# Designing a nanobody against a PilT domain protein, edit by edit

The target is a PilT protein domain protein from Bacteria, and the binder is a nanobody.

Target sequence: MTEKVFIDSGIFIAYLNKRDRWHQQALYLFQEKNIQPYTSELVLSETYSWFLHQAGEEIARQFRLFVHAIPKLKILFSTVDAQVATEAMLDRHRGSKLTYVDAASLALLEAQKIQTVWSTDYHLSLTGRKIKPVK

Starting nanobody, the first working design: QVQLVESGGGLVQPGGSLRLSCAASRSEFILPNMGWYRQAPGKERESVASHIVLEPPKYADSVKGRFTISRDNAKNTVYLQMNSLKPEDTAVYYCTTWDPFYGRRSWGQGTQVTVSS

Every structure and outcome here is computed; nobody has measured whether any of these designs binds. Residues are numbered sequentially along each chain.

## P32G + F101I

Problem: P32, in CDR1, packs on the target's Q62, L65 and F66. F101, in CDR3, packs on the target's R64, L65 and H68. Glycine removes the first side chain, and isoleucine replaces an aromatic ring with a smaller aliphatic group. Does P32G + F101I leave the target bound more firmly than the working design does?

Solution: No, far less firmly, by prediction. The modelled complex is too uncertain to read new contacts from. Lost nonpolar surface at both positions may be the reason, but the pair can't be split.

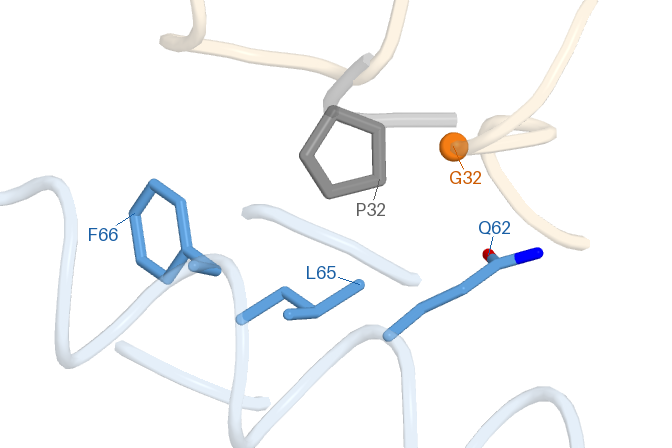
Close-up of P32G, with the old side chain in gray, the new residue in orange and the target's Q62, L65 and F66 in blue. Here and below, any dashes link polar atoms that lie close in one sampled model; the description keeps to bonds found in a majority of the models.

## P32W + P100Y

Problem: Now P32 goes the other way, to a large aromatic. P100, in CDR3, which packs on the target's L65, becomes tyrosine. What is the impact of P32W + P100Y on the bound state?

Solution: The bound state is predicted to be strongly destabilised. Again no dependable arrangement emerges. Two bulky rings arriving near L65 may be too much to fit, though either could be the culprit.

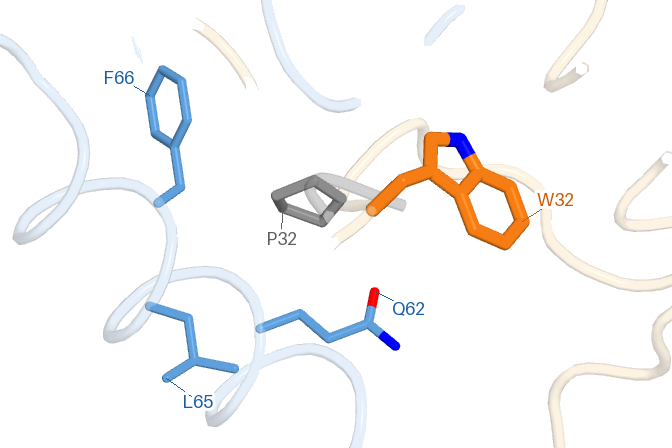
Close-up of P32W beside the target's Q62, L65 and F66.

## E28S + E55R

Problem: E28, in CDR1, makes a salt bridge with the target's R19, packs on it, and shares a backbone-backbone hydrogen bond with K18. E55, in CDR2, only grazes the target's H68 and A69. What does E28S + E55R do to binding?

Solution: It strengthens predicted binding, and both edits are carried forward. S28 keeps the backbone bond to K18 and the packing on R19, and adds a hydrogen bond to N17. R55 now hydrogen-bonds to the backbone of A69. The new polar contacts may outweigh the lost salt bridge, but the edits came together and their shares are unknown.

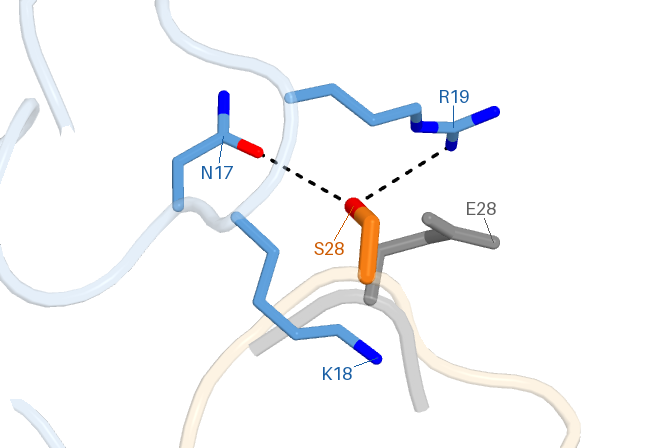
Close-up of E28S facing the target's N17, K18 and R19.

## S28R + L54V

Problem: S28 bonds to the target's N17 and K18 and packs on R19. L54, in CDR2, packs on the target's Y15, F30, F66 and I70. One edit adds a positive charge; the other trims a nonpolar side chain. How should S28R + L54V rank against the working design?

Solution: About level, by prediction, so the working design stays as it was. R28 loses the N17 bond but keeps its K18 and R19 contacts. V54 holds all of L54's contacts and adds A69. Valine is still nonpolar, which may be why the pocket tolerates it.

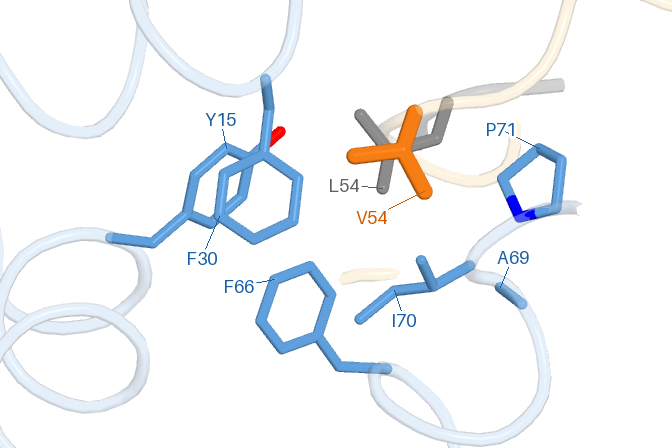
Close-up of L54V among the target's Y15, F30, F66, A69, I70 and P71.

## S28G + D99G

Problem: Here S28 loses its side chain, and so does D99, the CDR3 residue that packs on the target's R61 and forms a salt bridge with it. If S28G + D99G were adopted, would it be worth keeping?

Solution: No, predicted binding declines, and the edits are dropped. G28 retains only the backbone bond to K18, while G99 merely brushes R61 and Q62. Losing the negative charge opposite R61 is a plausible cause, but the serine's lost contacts could contribute.

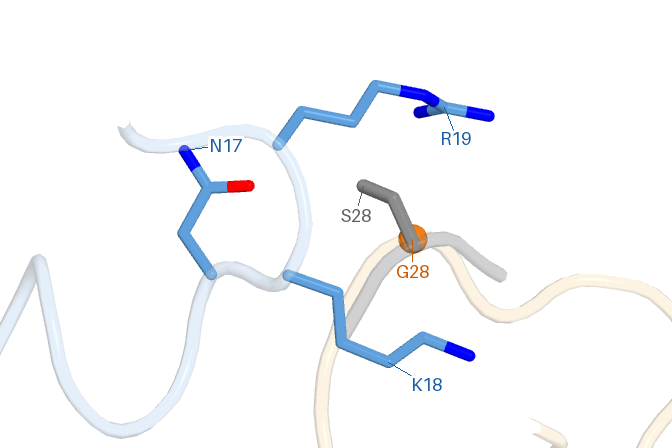
Close-up of S28G near the target's N17, K18 and R19.

## W98I + D99Y

Problem: W98, in CDR3, has only a glancing contact with the target's L65. D99 again gives up its charge, this time for a large aromatic that can still hydrogen-bond. Does W98I + D99Y bind more tightly than the working design?

Solution: No; binding is predicted to be weaker. Y99 does find partners, with hydrogen bonds to E58 and Q62 and packing on R61 and L65. They apparently don't make up for the lost salt bridge, although W98I may also play a part.

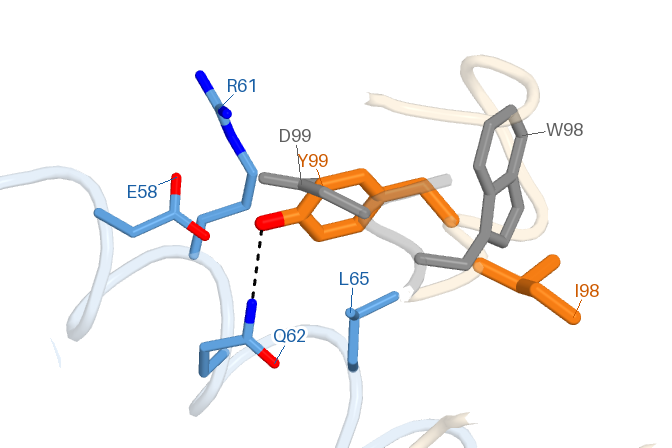
Close-up of W98I and D99Y with the target's E58, R61, Q62 and L65.

## I30L + F101W

Problem: I30, in CDR1, packs on the target's L16 and H23 and shares a backbone-backbone bond with L16. F101 packs on R64, L65 and H68. Both edits keep the general character of the side chain. Does I30L + F101W leave the target bound more firmly?

Solution: No, about as firmly, by prediction, and the working design stands. L30 keeps the L16 contacts and swaps H23 for Y15. W101 stays on R64 and H68 but leaves L65. Like-for-like nonpolar and aromatic swaps seem tolerable here.

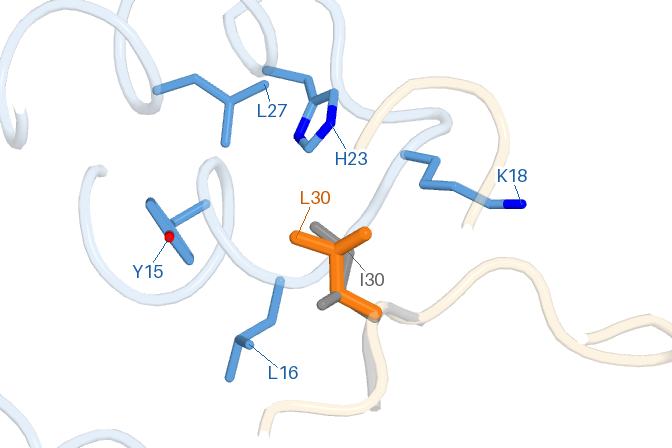
Close-up of I30L around the target's Y15, L16, K18, H23 and L27.

## P32M + F101W

Problem: F101W returns, now beside P32M, which puts a long, flexible nonpolar side chain where proline packs on Q62, L65 and F66. How does P32M + F101W affect the bound state?

Solution: It is predicted to be strongly destabilised. Yet M32 packs on L16, L65 and F66, its backbone hydrogen-bonds to Q62, and W101 keeps all of F101's contacts. The contacts at these positions don't explain the drop. Since F101W was tolerated beside I30L, suspicion leans toward M32, without proof.

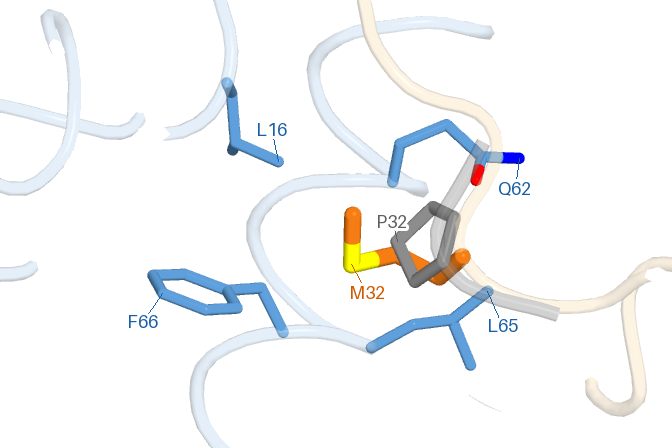
Close-up of P32M near the target's L16, Q62, L65 and F66.

## L54V + P100R

Problem: L54V also returns, this time with P100R, which places a long, charged side chain where proline packs on the target's L65. What does L54V + P100R do to binding?

Solution: It weakens predicted binding severely. V54 again keeps its nonpolar neighbours, but R100 only skims L65 and H68. As L54V was harmless beside S28R, the likelier problem is a positive charge replacing a nonpolar contact.

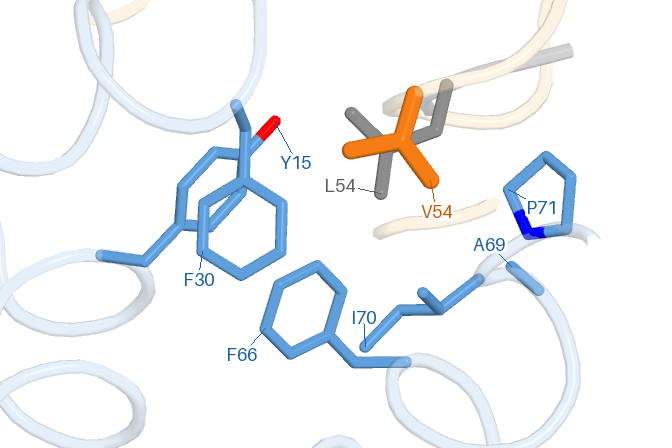
Close-up of L54V against the target's Y15, F30, F66, A69, I70 and P71.

## F29G + Y102I

Problem: F29, in CDR1, packs on the target's N17, F51, A55 and I59. Y102, in CDR3, hydrogen-bonds to the target's E57 and R61 and packs on R61. Both aromatic rings go. Where does F29G + Y102I rank?

Solution: Far below the working design, by prediction, with no reliable placement of the binder. Removing F29's ring would cost much nonpolar contact, and Y102I gives up hydrogen bonding; either could matter.

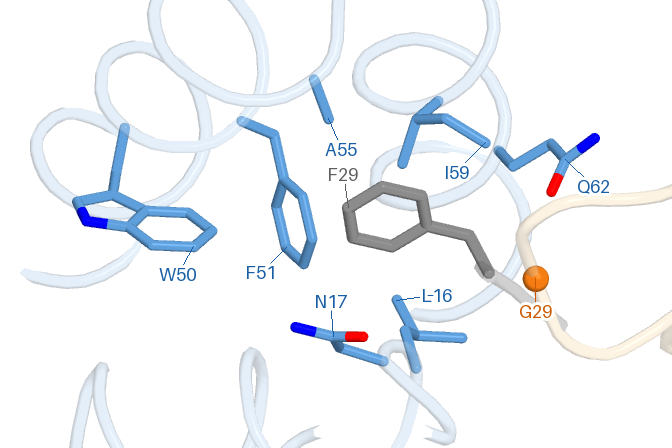
Close-up of F29G by the target's L16, N17, W50, F51, A55, I59 and Q62.

## F29Y + R55M

Problem: F29Y keeps the ring and adds a hydroxyl. R55M removes the side chain that hydrogen-bonds to the backbone of the target's A69. Would F29Y + R55M be worth keeping?

Solution: No, predicted binding declines sharply. Y29 keeps every F29 contact and adds L16, while M55 packs on A69 without the hydrogen bond. That lost bond, or a polar hydroxyl in nonpolar surroundings, may be to blame.

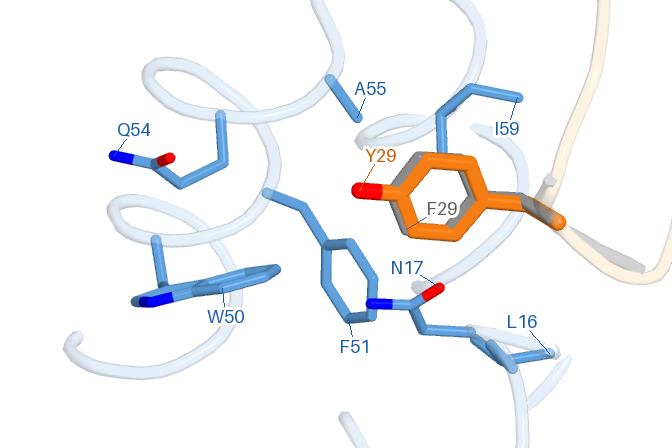
Close-up of F29Y with the target's L16, N17, W50, F51, Q54, A55 and I59.

## I30F + L54Q

Problem: I30 becomes a larger aromatic, and L54, surrounded by Y15, F30, F66 and I70 of the target, becomes polar. Does I30F + L54Q bind more tightly?

Solution: No; binding is predicted to be far weaker, and the pose is too unsure to interpret. A polar amide among nonpolar neighbours is a reasonable suspect, but so is the bulk of F30.

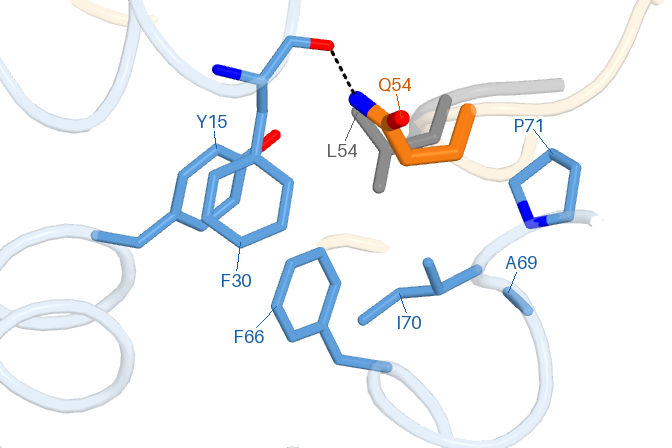
Close-up of L54Q facing the target's Y15, F30, F66, A69, I70 and P71.

## S28N + I52P

Problem: S28N is a modest polar swap beside N17, K18 and R19. I52, in CDR2, barely meets the target's A69, and proline would restrict the backbone there. Does S28N + I52P hold the target more firmly?

Solution: No, far less firmly, by prediction. N28 keeps the K18 backbone bond and trades the N17 hydrogen bond for one to R19; P52 touches nothing steadily. With N28 still well connected, proline's rigidity in the loop is the likelier cause.

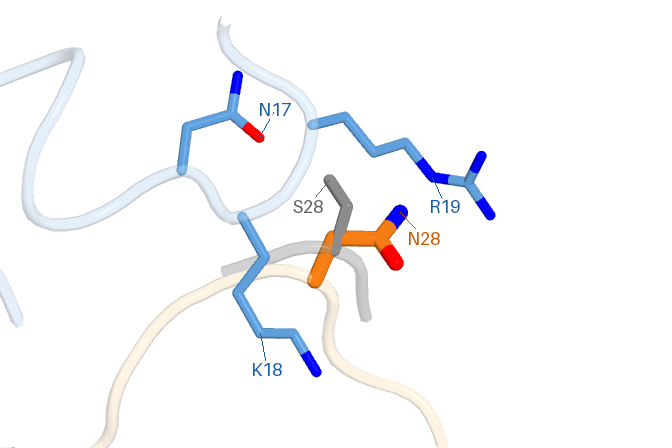
Close-up of S28N beside the target's N17, K18 and R19.

## P32Y + R55V

Problem: P32 is offered another large aromatic, while R55V removes the side chain bonded to A69's backbone. What happens to the bound state with P32Y + R55V?

Solution: It is predicted to be strongly destabilised, with no trustworthy contacts to inspect. Excess bulk at 32 and the missing hydrogen bond at 55 are both candidates.

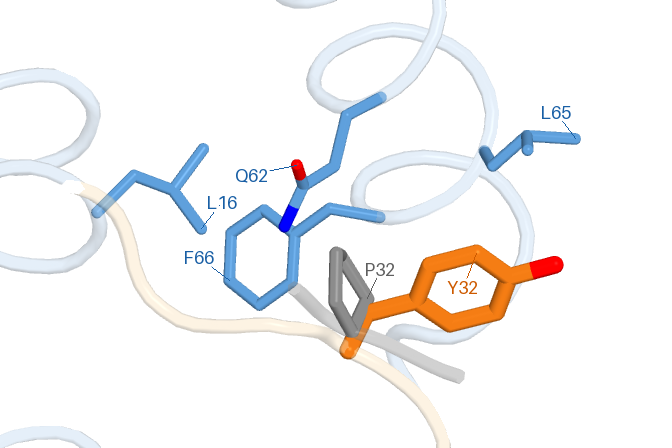
Close-up of P32Y near the target's L16, Q62, L65 and F66.

## F29V + D99Q

Problem: F29V keeps a nonpolar side chain but loses the ring. D99Q keeps polarity but loses the charge that pairs with the target's R61. What does F29V + D99Q do to binding?

Solution: It weakens predicted binding severely, and the complex can't be placed with confidence. A smaller nonpolar surface and a lost salt bridge would both be expected to hurt.

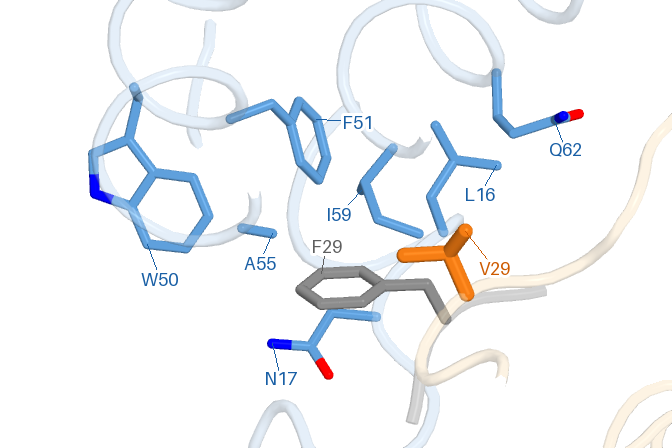
Close-up of F29V among the target's L16, N17, W50, F51, A55, I59 and Q62.

## P32V + R104L

Problem: P32V puts a compact, branched nonpolar side chain against Q62, L65 and F66. R104, in CDR3, has no steady contact but sits in the region of the target's positively charged R61; leucine removes its charge. How should P32V + R104L rank?

Solution: Above the working design, by prediction, so both edits are carried forward. V32 keeps all of proline's packing and its backbone gains a hydrogen bond to Q62. L104 just touches R61. Less repulsion near R61 may also help, but the two effects aren't separated.

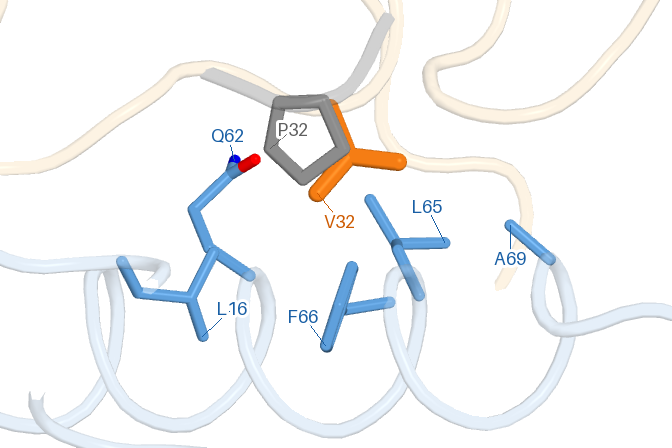
Close-up of P32V by the target's L16, Q62, L65, F66 and A69.

## L31Y + G103N

Problem: L31, in CDR1, packs only on the target's Q62. Tyrosine adds a ring and a hydroxyl. G103, in CDR3, has no steady target contact, and becomes asparagine. Would L31Y + G103N be worth keeping?

Solution: Yes, predicted binding improves, and both edits join the working design. Y31 hydrogen-bonds to E58 and packs on E58, I59 and Q62. N103 still has no steady contact, so the visible gain lies at Y31, though the pair was never split.

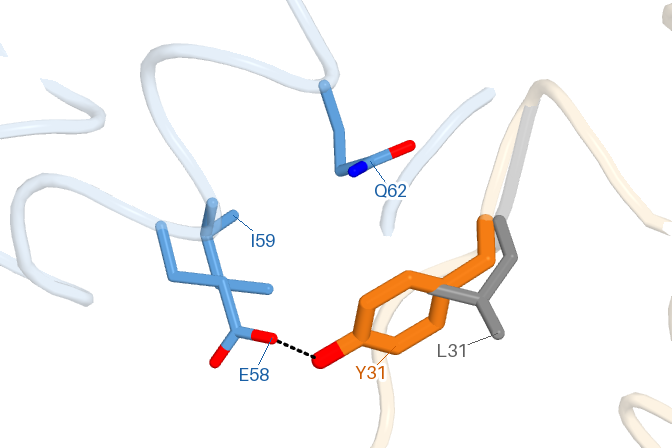
Close-up of L31Y with the target's E58, I59 and Q62.

## The best design

This last working design is the best overall, predicted to rank far above the start. It carries E28S, L31Y, P32V, E55R, G103N and R104L.

Final nanobody: QVQLVESGGGLVQPGGSLRLSCAASRSSFIYVNMGWYRQAPGKERESVASHIVLRPPKYADSVKGRFTISRDNAKNTVYLQMNSLKPEDTAVYYCTTWDPFYNLRSWGQGTQVTVSS

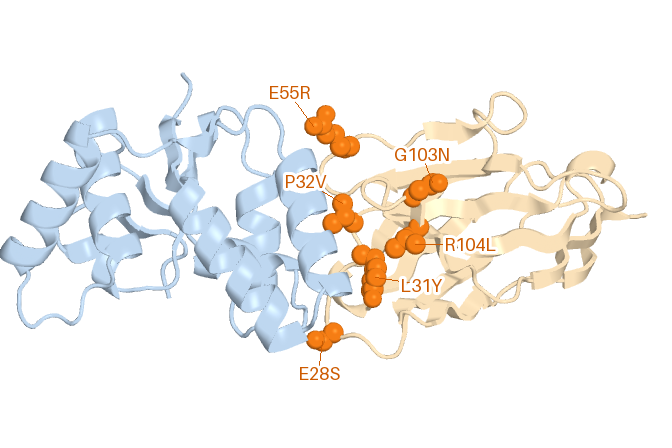
The whole final complex, with the target in pale blue, the binder in pale orange and the changed side chains as orange spheres.

## What this target wants from a binder

The predictions favor a CDR1 that carries much of the interface. Keep phenylalanine at 29: glycine, valine and even tyrosine all appeared in much weaker designs, each with a partner edit. A medium nonpolar residue suits 30, where isoleucine and leucine both serve. Tyrosine at 31 reaches E58. At 32, valine looks best; glycine, methionine and large aromatics all fared badly in pairs. Position 28 is more forgiving: serine works, and arginine ranked level.

In CDR2, keep 54 nonpolar, as leucine or valine, and keep arginine at 55 to bond with A69's backbone; both pairs that removed it fell far.

In CDR3, keep aspartate at 99 opposite R61, since every design without it was predicted to be weaker. An aromatic belongs at 101, and proline at 100 looks safer than arginine or tyrosine. Avoid extra positive charge near R61, and proline at 52. Most of these edits were tested in pairs, so treat each lesson as a strong hint rather than a settled rule.